# Fitting a nanobody to HEAR0176

The binder covers a patch of UPF0102 protein HEAR0176 where a proline-rich loop runs from a helix into a strand, beside a short polar turn and the end of the chain.

Target sequence: MRLPTFLKRPRTARQIVGQMGEDEALRYLQKQGLALIERNFRCKGGEIDLVMQDGDTLVFVEVRKRADKNHGGAAASVTPEKQKRLIVAAHIFLQRYKMPPACRFDVIAIDATEMNWLKNAIES

Starting nanobody (VHH): QLQLVESGGGLVQAGGSLRLSCTASGSTASQGWFRQGPGKEREFVAVISTNINMIYYVDSVKGRFTISRDNAKNTLYLQMNSLKSEDTAVYYCAAKDIRSLYDDYWGKGTRVTVSS

Computed backbone of the complex, before any changes:
Amino acid sequence: MRLPTFLKRPRTARQIVGQMGEDEALRYLQKQGLALIERNFRCKGGEIDLVMQDGDTLVFVEVRKRADKNHGGAAASVTPEKQKRLIVAAHIFLQRYKMPPACRFDVIAIDATEMNWLKNAIES
Amino acid sequence: QLQLVESGGGLVQAGGSLRLSCTASGSTASQGWFRQGPGKEREFVAVISTNINMIYYVDSVKGRFTISRDNAKNTLYLQMNSLKSEDTAVYYCAAKDIRSLYDDYWGKGTRVTVSS
Repeated sequence: MRLPTFLKRPRTARQIVGQMGEDEALRYLQKQGLALIERNFRCKGGEIDLVMQDGDTLVFVEVRKRADKNHGGAAASVTPEKQKRLIVAAHIFLQRYKMPPACRFDVIAIDATEMNWLKNAIES
Repeated sequence: QLQLVESGGGLVQAGGSLRLSCTASGSTASQGWFRQGPGKEREFVAVISTNINMIYYVDSVKGRFTISRDNAKNTLYLQMNSLKSEDTAVYYCAAKDIRSLYDDYWGKGTRVTVSS
């Protein structure tokens, strides 16, 4: 979303922290051989932090960092609300394909000095 | 190499029902139905994804058509209810091979004619 200049506000500390953790997650996944397709995909009803390609599979990635104590630790399960928003966004993203390719939902959990890649962490 | 064989087309009265079938020769990431009416471009009808719980329909068939899959038979179905004359078309089964991001495979099509 783009706002008029006089309505633009500095990013909150939470937004800045989320961006830094996302950059780390992207670099990690790229080192594991995944290619970036798109980041920060947003649509009505949902958002996806990273859309990656793992061979012939699209990977929709949610990045969680321990800075958000209201949702427990970063390794905690993604809330039902966040799962719904991620799934909605993935369905919309997939409409750009005539036939959807193989897909999965992964979570990158960042706790202090540790990064955990949780493959297929959101089931449907 | 993935082969798709459709069946179930035919002539049906408006308001009637018809079920299309499509058998795939191998594993798929997704399968779907497209249709081409007289003098029109091929259009999307419905799709089902194999490894996420995604089913999507074009608005004009929503609530009337149901896509489903029998995994044991590797067969895709399209149950078409409350058929209208504008549903008259050649219906094509389509699939994405599990090991292909970009390549789609198509059946030869099955004709559906809805008479008033």

Numbering is sequential along each chain and follows no antibody scheme. All structures and outcomes here are computed, with nothing measured by experiment. Each candidate alters the working design, meaning the best binder so far.

## 1. S49→V

Problem: Following S49→V, how does the binder compare with the starting design?

Solution: It is predicted to bind far better. Serine has no steady target contact, whereas valine rests against target P100 and C103, probably filling a nonpolar gap. Nearby, binder Y56 gains target L94, binder V47 and M54 lose target P100, and M54 also loses target L94. This becomes the working design.

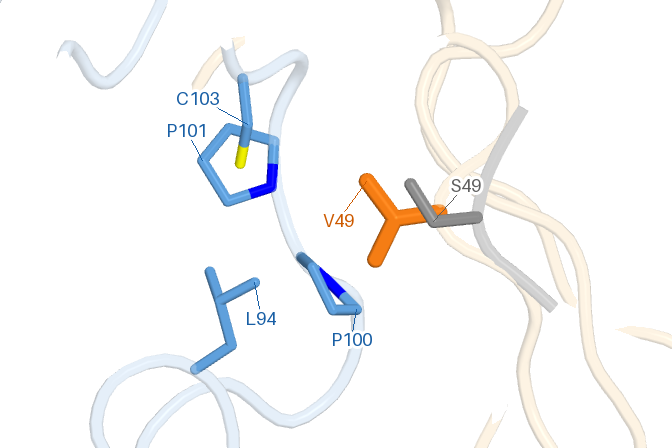
S49→V near target L94, P100, P101 and C103, with the old side chain gray, the new one orange and target residues blue. In every panel, a dashed line is a polar contact in that particular model; the discussion ignores those that don't recur across predictions.

## 2. S30→T

Problem: Does S30→T help or hurt?

Solution: It hurts badly in the prediction. Binder S30 lies against target P100 and hydrogen-bonds to its backbone, but with threonine no reliable arrangement of the complex emerges. Threonine keeps the hydroxyl, so its extra methyl group may crowd the loop. S30 stays.

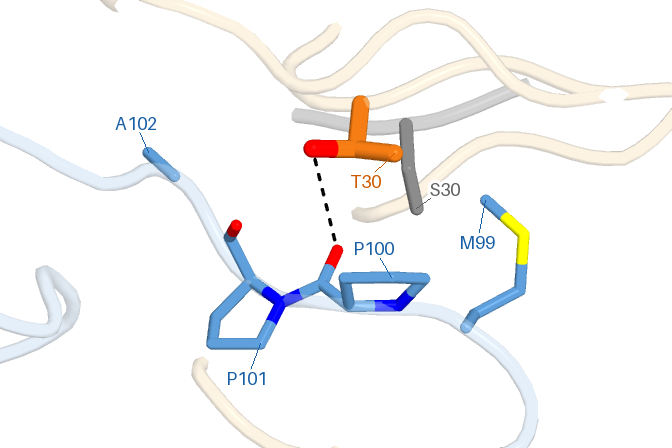
S30→T beside target M99, P100, P101 and A102.

## 3. I98→L

Problem: Were the binder to carry I98→L, how would it fare?

Solution: Likely on par with the working design. Isoleucine only grazes target D56 and A102, and leucine grazes A102 alone. Reshaping a hydrophobic side chain at this margin seems to matter little, and isoleucine is kept.

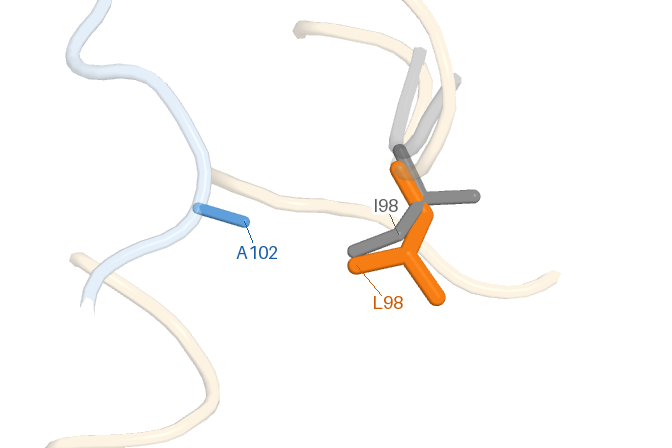
I98→L beside target A102.

## 4. Y56→A and S100→A

Problem: With both Y56→A and S100→A, how does the candidate compare with the working design?

Solution: It is predicted to bind worse. The tyrosine lies against target helix residues H91 and L94, while alanine scarcely reaches H91. Binder position 100 brushes target D56 either way. Lost aromatic packing is a plausible cause, but neither substitution is tested alone. Both are dropped.

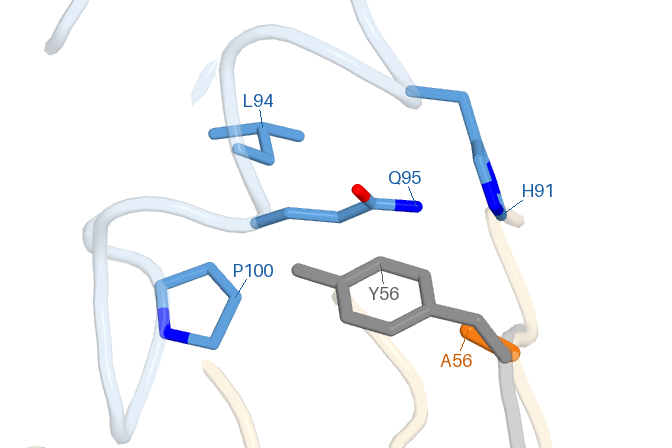
Y56→A near target H91, L94, Q95 and P100.

## 5. S30→E

Problem: Does S30→E help or hurt?

Solution: It hurts predicted binding severely, and the binder cannot be placed with confidence. Glutamate is longer than serine and, when charged, cannot donate a hydrogen bond to the backbone of target P100. As with threonine, a shortage of room may contribute. S30 stays.

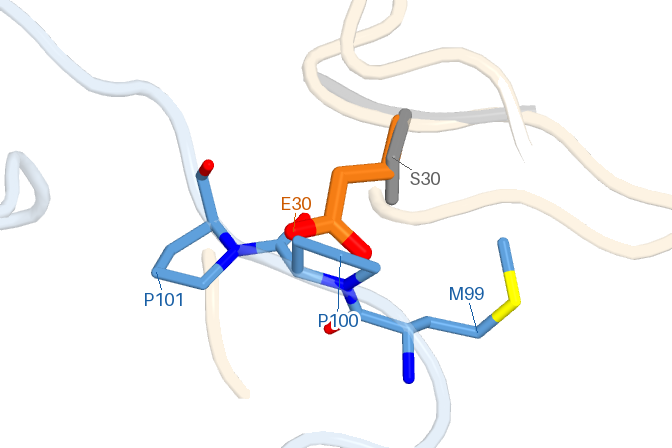
S30→E laid onto the earlier design's pose, beside target M99, P100 and P101.

## 6. A95→L

Problem: How would a binder carrying A95→L fare?

Solution: Likely far worse than the working design. Both side chains only skim target M99, although binder Y56 loses target L94. These contacts hardly explain so large a drop; leucine may disturb the nanobody's own packing at the base of its third binding loop. Alanine remains.

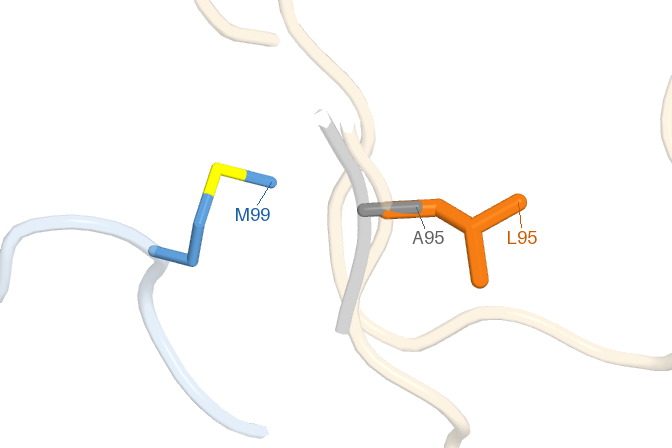
A95→L beside target M99.

## 7. I52→M

Problem: Following I52→M, how does the binder compare with the working design?

Solution: Its modelled binding is worse. Both residues sit against target C103 and F105, but the backbone hydrogen bond to target S124 disappears. Branched isoleucine may hold the binder's backbone in place better than flexible methionine does. I52 is retained.

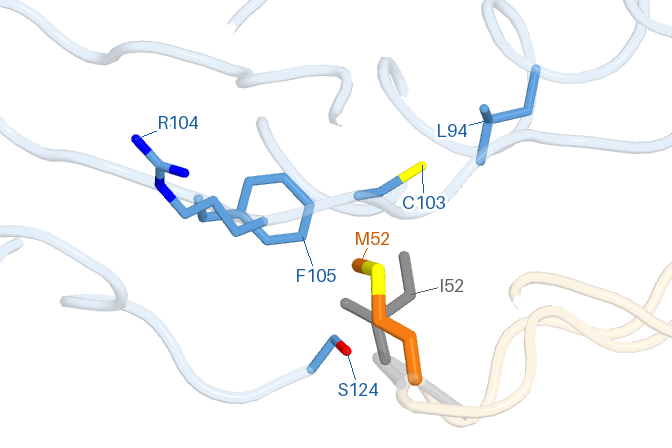
I52→M among target L94, C103, R104, F105 and S124.

## 8. G32→R

Problem: Does G32→R help or hurt?

Solution: It is predicted to hurt greatly. Glycine makes only glancing contact with target M99, and arginine leaves the complex without a dependable pose. A long, charged side chain probably cannot fit where that methionine meets the binder. G32 stays.

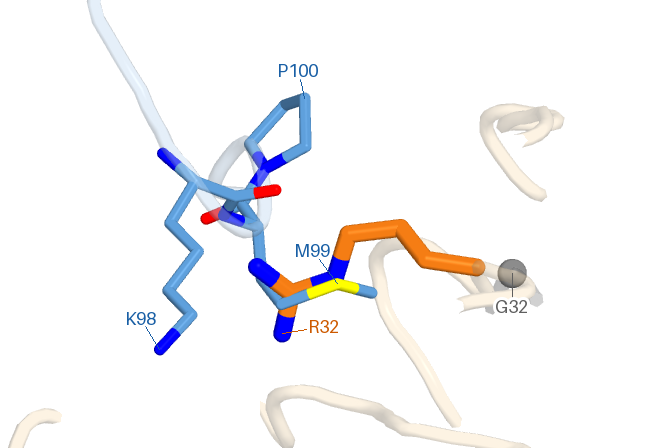
G32→R laid onto the earlier design's pose, beside target K98, M99 and P100.

## 9. R99→H

Problem: Were the binder to carry R99→H, how would it fare?

Solution: Likely level with the working design. Either residue just brushes target D56, suggesting that arginine forms no important salt bridge there. Binder Y56 gains target Q95, while binder L101 loses target Q53. Histidine is not adopted.

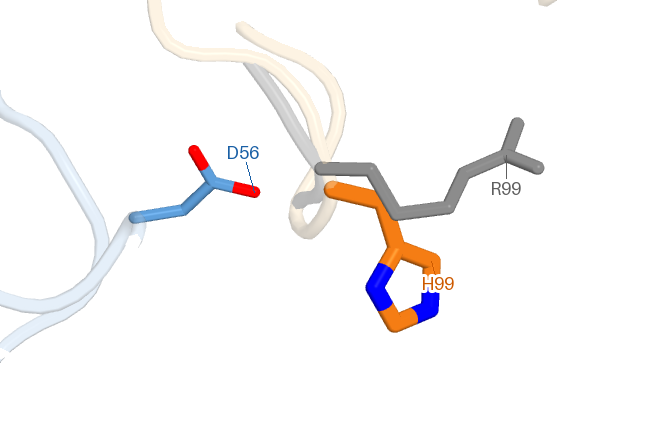
R99→H beside target D56.

## 10. N51→S and L101→F

Problem: Following N51→S and L101→F together, how does the candidate compare?

Solution: It is predicted to bind better than the working design. Serine preserves asparagine's hydrogen bond to the backbone of target C103. Phenylalanine keeps leucine's contacts with target Q53 and D56, adds target L58, Y97 and P101, and makes a backbone hydrogen bond to D56. Binder M54 gains target I87, and binder Y56 trades target L94 for Q95.

The ring may suit its nonpolar neighbours, and the smaller serine may let the binder settle, but their effects cannot be separated here. Both are carried forward.

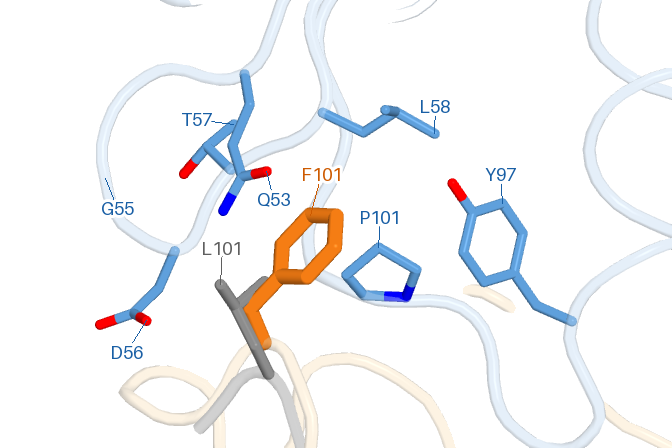
L101→F among target Q53, G55, D56, T57, L58, Y97 and P101.

## 11. Y102→N

Problem: Does Y102→N help or hurt?

Solution: Neither, by prediction. Tyrosine scarcely meets target Q53, and asparagine has no lasting target contact, so the ring appears dispensable. Binder V49 loses target C103 without evident cost. The working design is unchanged.

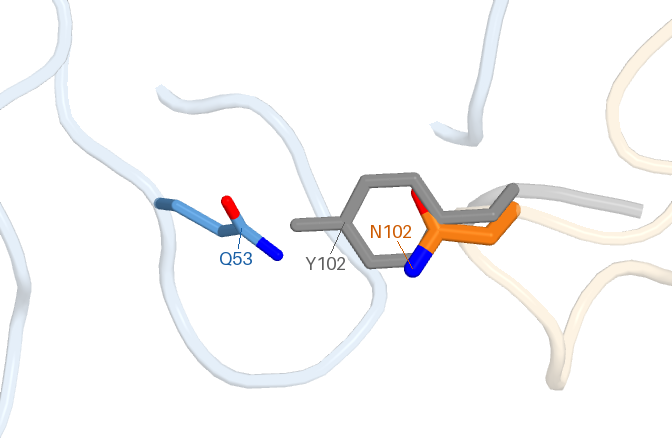
Y102→N beside target Q53.

## 12. F101→V

Problem: How would the binder fare with F101→V?

Solution: Likely about as well as the working design. Of phenylalanine's contacts, valine retains only the packing against target D56. Binder V47 also loses target M99, binder M54 loses target I87, and binder Y56 loses a hydrogen bond to the backbone of target H91.

The contacts do not explain the tie, which cautions against crediting the ring alone for candidate 10. F101 stays.

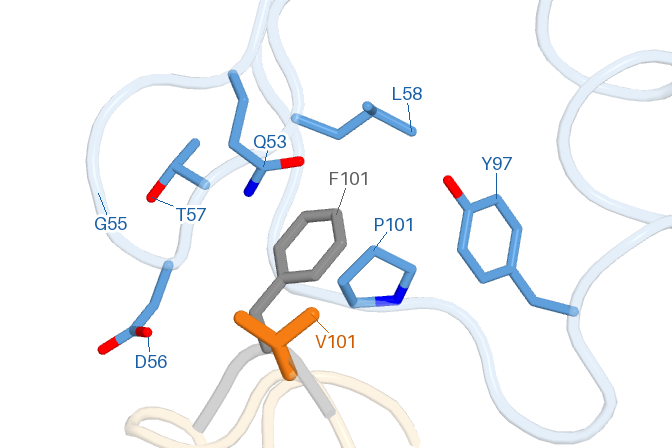
F101→V among target Q53, G55, D56, T57, L58, Y97 and P101.

## 13. S51→W

Problem: After S51→W, how does the binder compare with the working design?

Solution: It is expected to bind worse. Tryptophan gives up the hydrogen bond to the backbone of target C103, instead touching target A102 and making a backbone hydrogen bond to target S124. Binder I52 gains target H91 and L94, and binder F101 gains target T57.

However, binder V49 loses target C103, binder M54 loses target I87, and binder Y56 loses its bond to target H91. The bulky ring seems to shift the interface in a way the new contacts cannot repay. S51 remains.

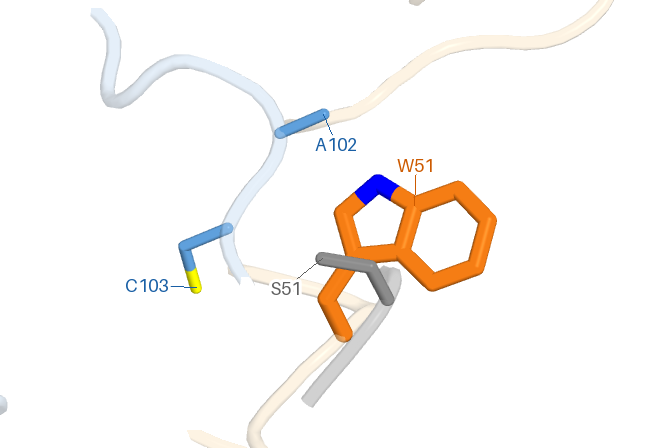
S51→W beside target A102 and C103.

## 14. Y102→D

Problem: Does Y102→D help or hurt?

Solution: It helps predicted binding. Tyrosine's faint contact with target Q53 goes, and aspartate finds no steady partner. Binder V47 loses target M99, binder M54 loses target I87, and binder Y56 loses its bond to the backbone of target H91.

These contacts do not account for the gain. Since similarly sized asparagine makes no clear difference, the negative charge may be responsible, acting at a distance or on the binder's own loop. D102 joins the working design.

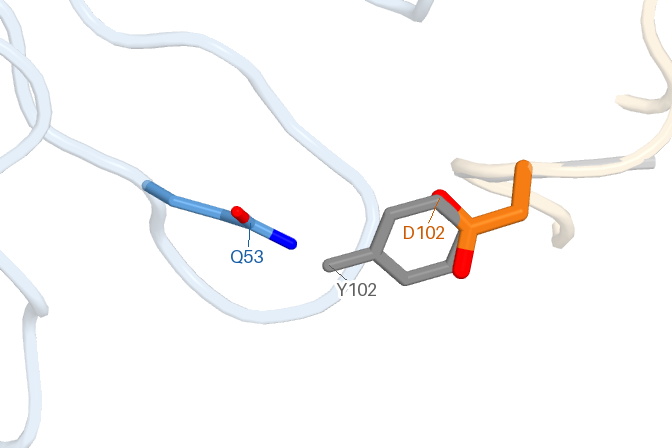
Y102→D beside target Q53.

## 15. R99→K

Problem: Were the binder to carry R99→K, how would it fare?

Solution: Likely on par with the working design. Lysine keeps both the positive charge and the marginal contact with target D56. Together with the histidine result, this suggests a tolerant position. Arginine stays.

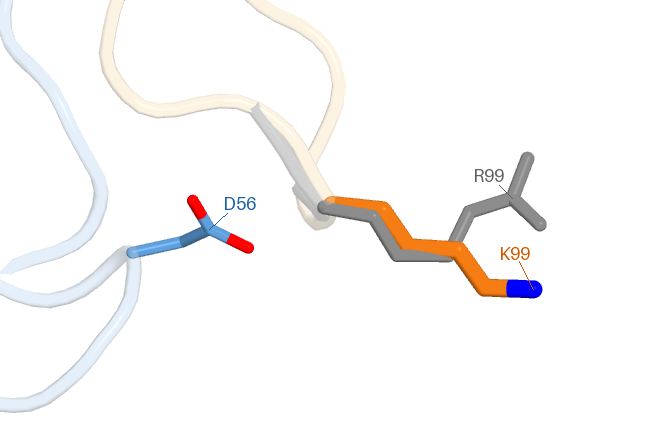
R99→K beside target D56.

## 16. A95→R

Problem: Following A95→R, how does the binder compare with the working design?

Solution: It is predicted to bind far worse. Alanine lightly touches target M99, whereas the arginine candidate has no trustworthy placement on the target. Leucine also fares poorly here, so bulk is a likelier cause than charge alone. A95 is kept.

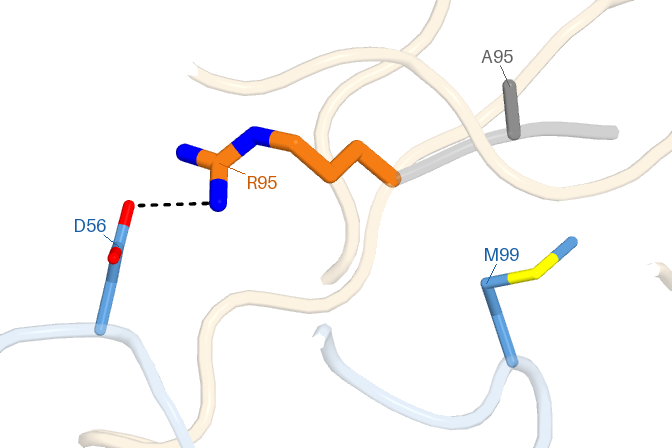
A95→R laid onto the earlier design's pose, near target D56 and M99.

## What does this target want from a binder?

The best design carries S49→V, N51→S, L101→F and Y102→D. It is predicted to bind far better than the start, with a confidently modelled interface.

Final sequence: QLQLVESGGGLVQAGGSLRLSCTASGSTASQGWFRQGPGKEREFVAVIVTSINMIYYVDSVKGRFTISRDNAKNTLYLQMNSLKSEDTAVYYCAAKDIRSFDDDYWGKGTRVTVSS

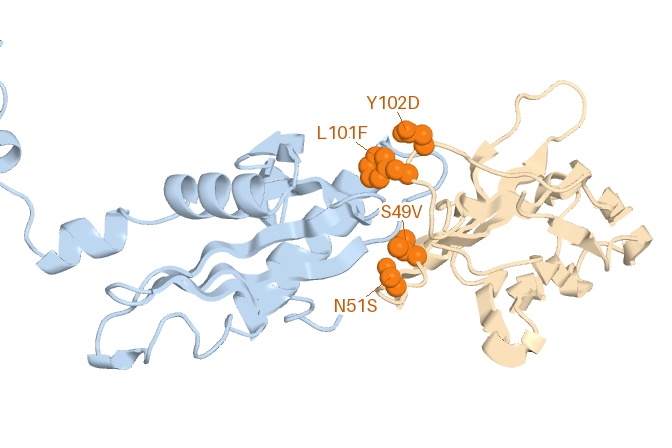
The whole final complex, with the target pale blue, the binder pale orange and side chains that differ from the start as orange spheres.

The predictions favor a close, largely nonpolar fit around the target stretch from K98 to C103. Binder F34, A94, K96 and D104 surround target M99, though none is varied here. The clearest gain comes from a compact hydrophobic valine at binder position 49, against target P100 and C103.

Around this core, they favor small hydrogen-bonding serines at binder positions 30 and 51, facing the target backbone, and branched isoleucine at 52. An aromatic residue at binder position 56 probably suits the target helix. At the rim, binder position 102 does best with aspartate, 101 accepts phenylalanine or valine, and 98 and 99 tolerate the substitutions tried.

The predictions argue against enlarging binder S30, G32, S51 or A95, even where the existing residue hardly meets the target.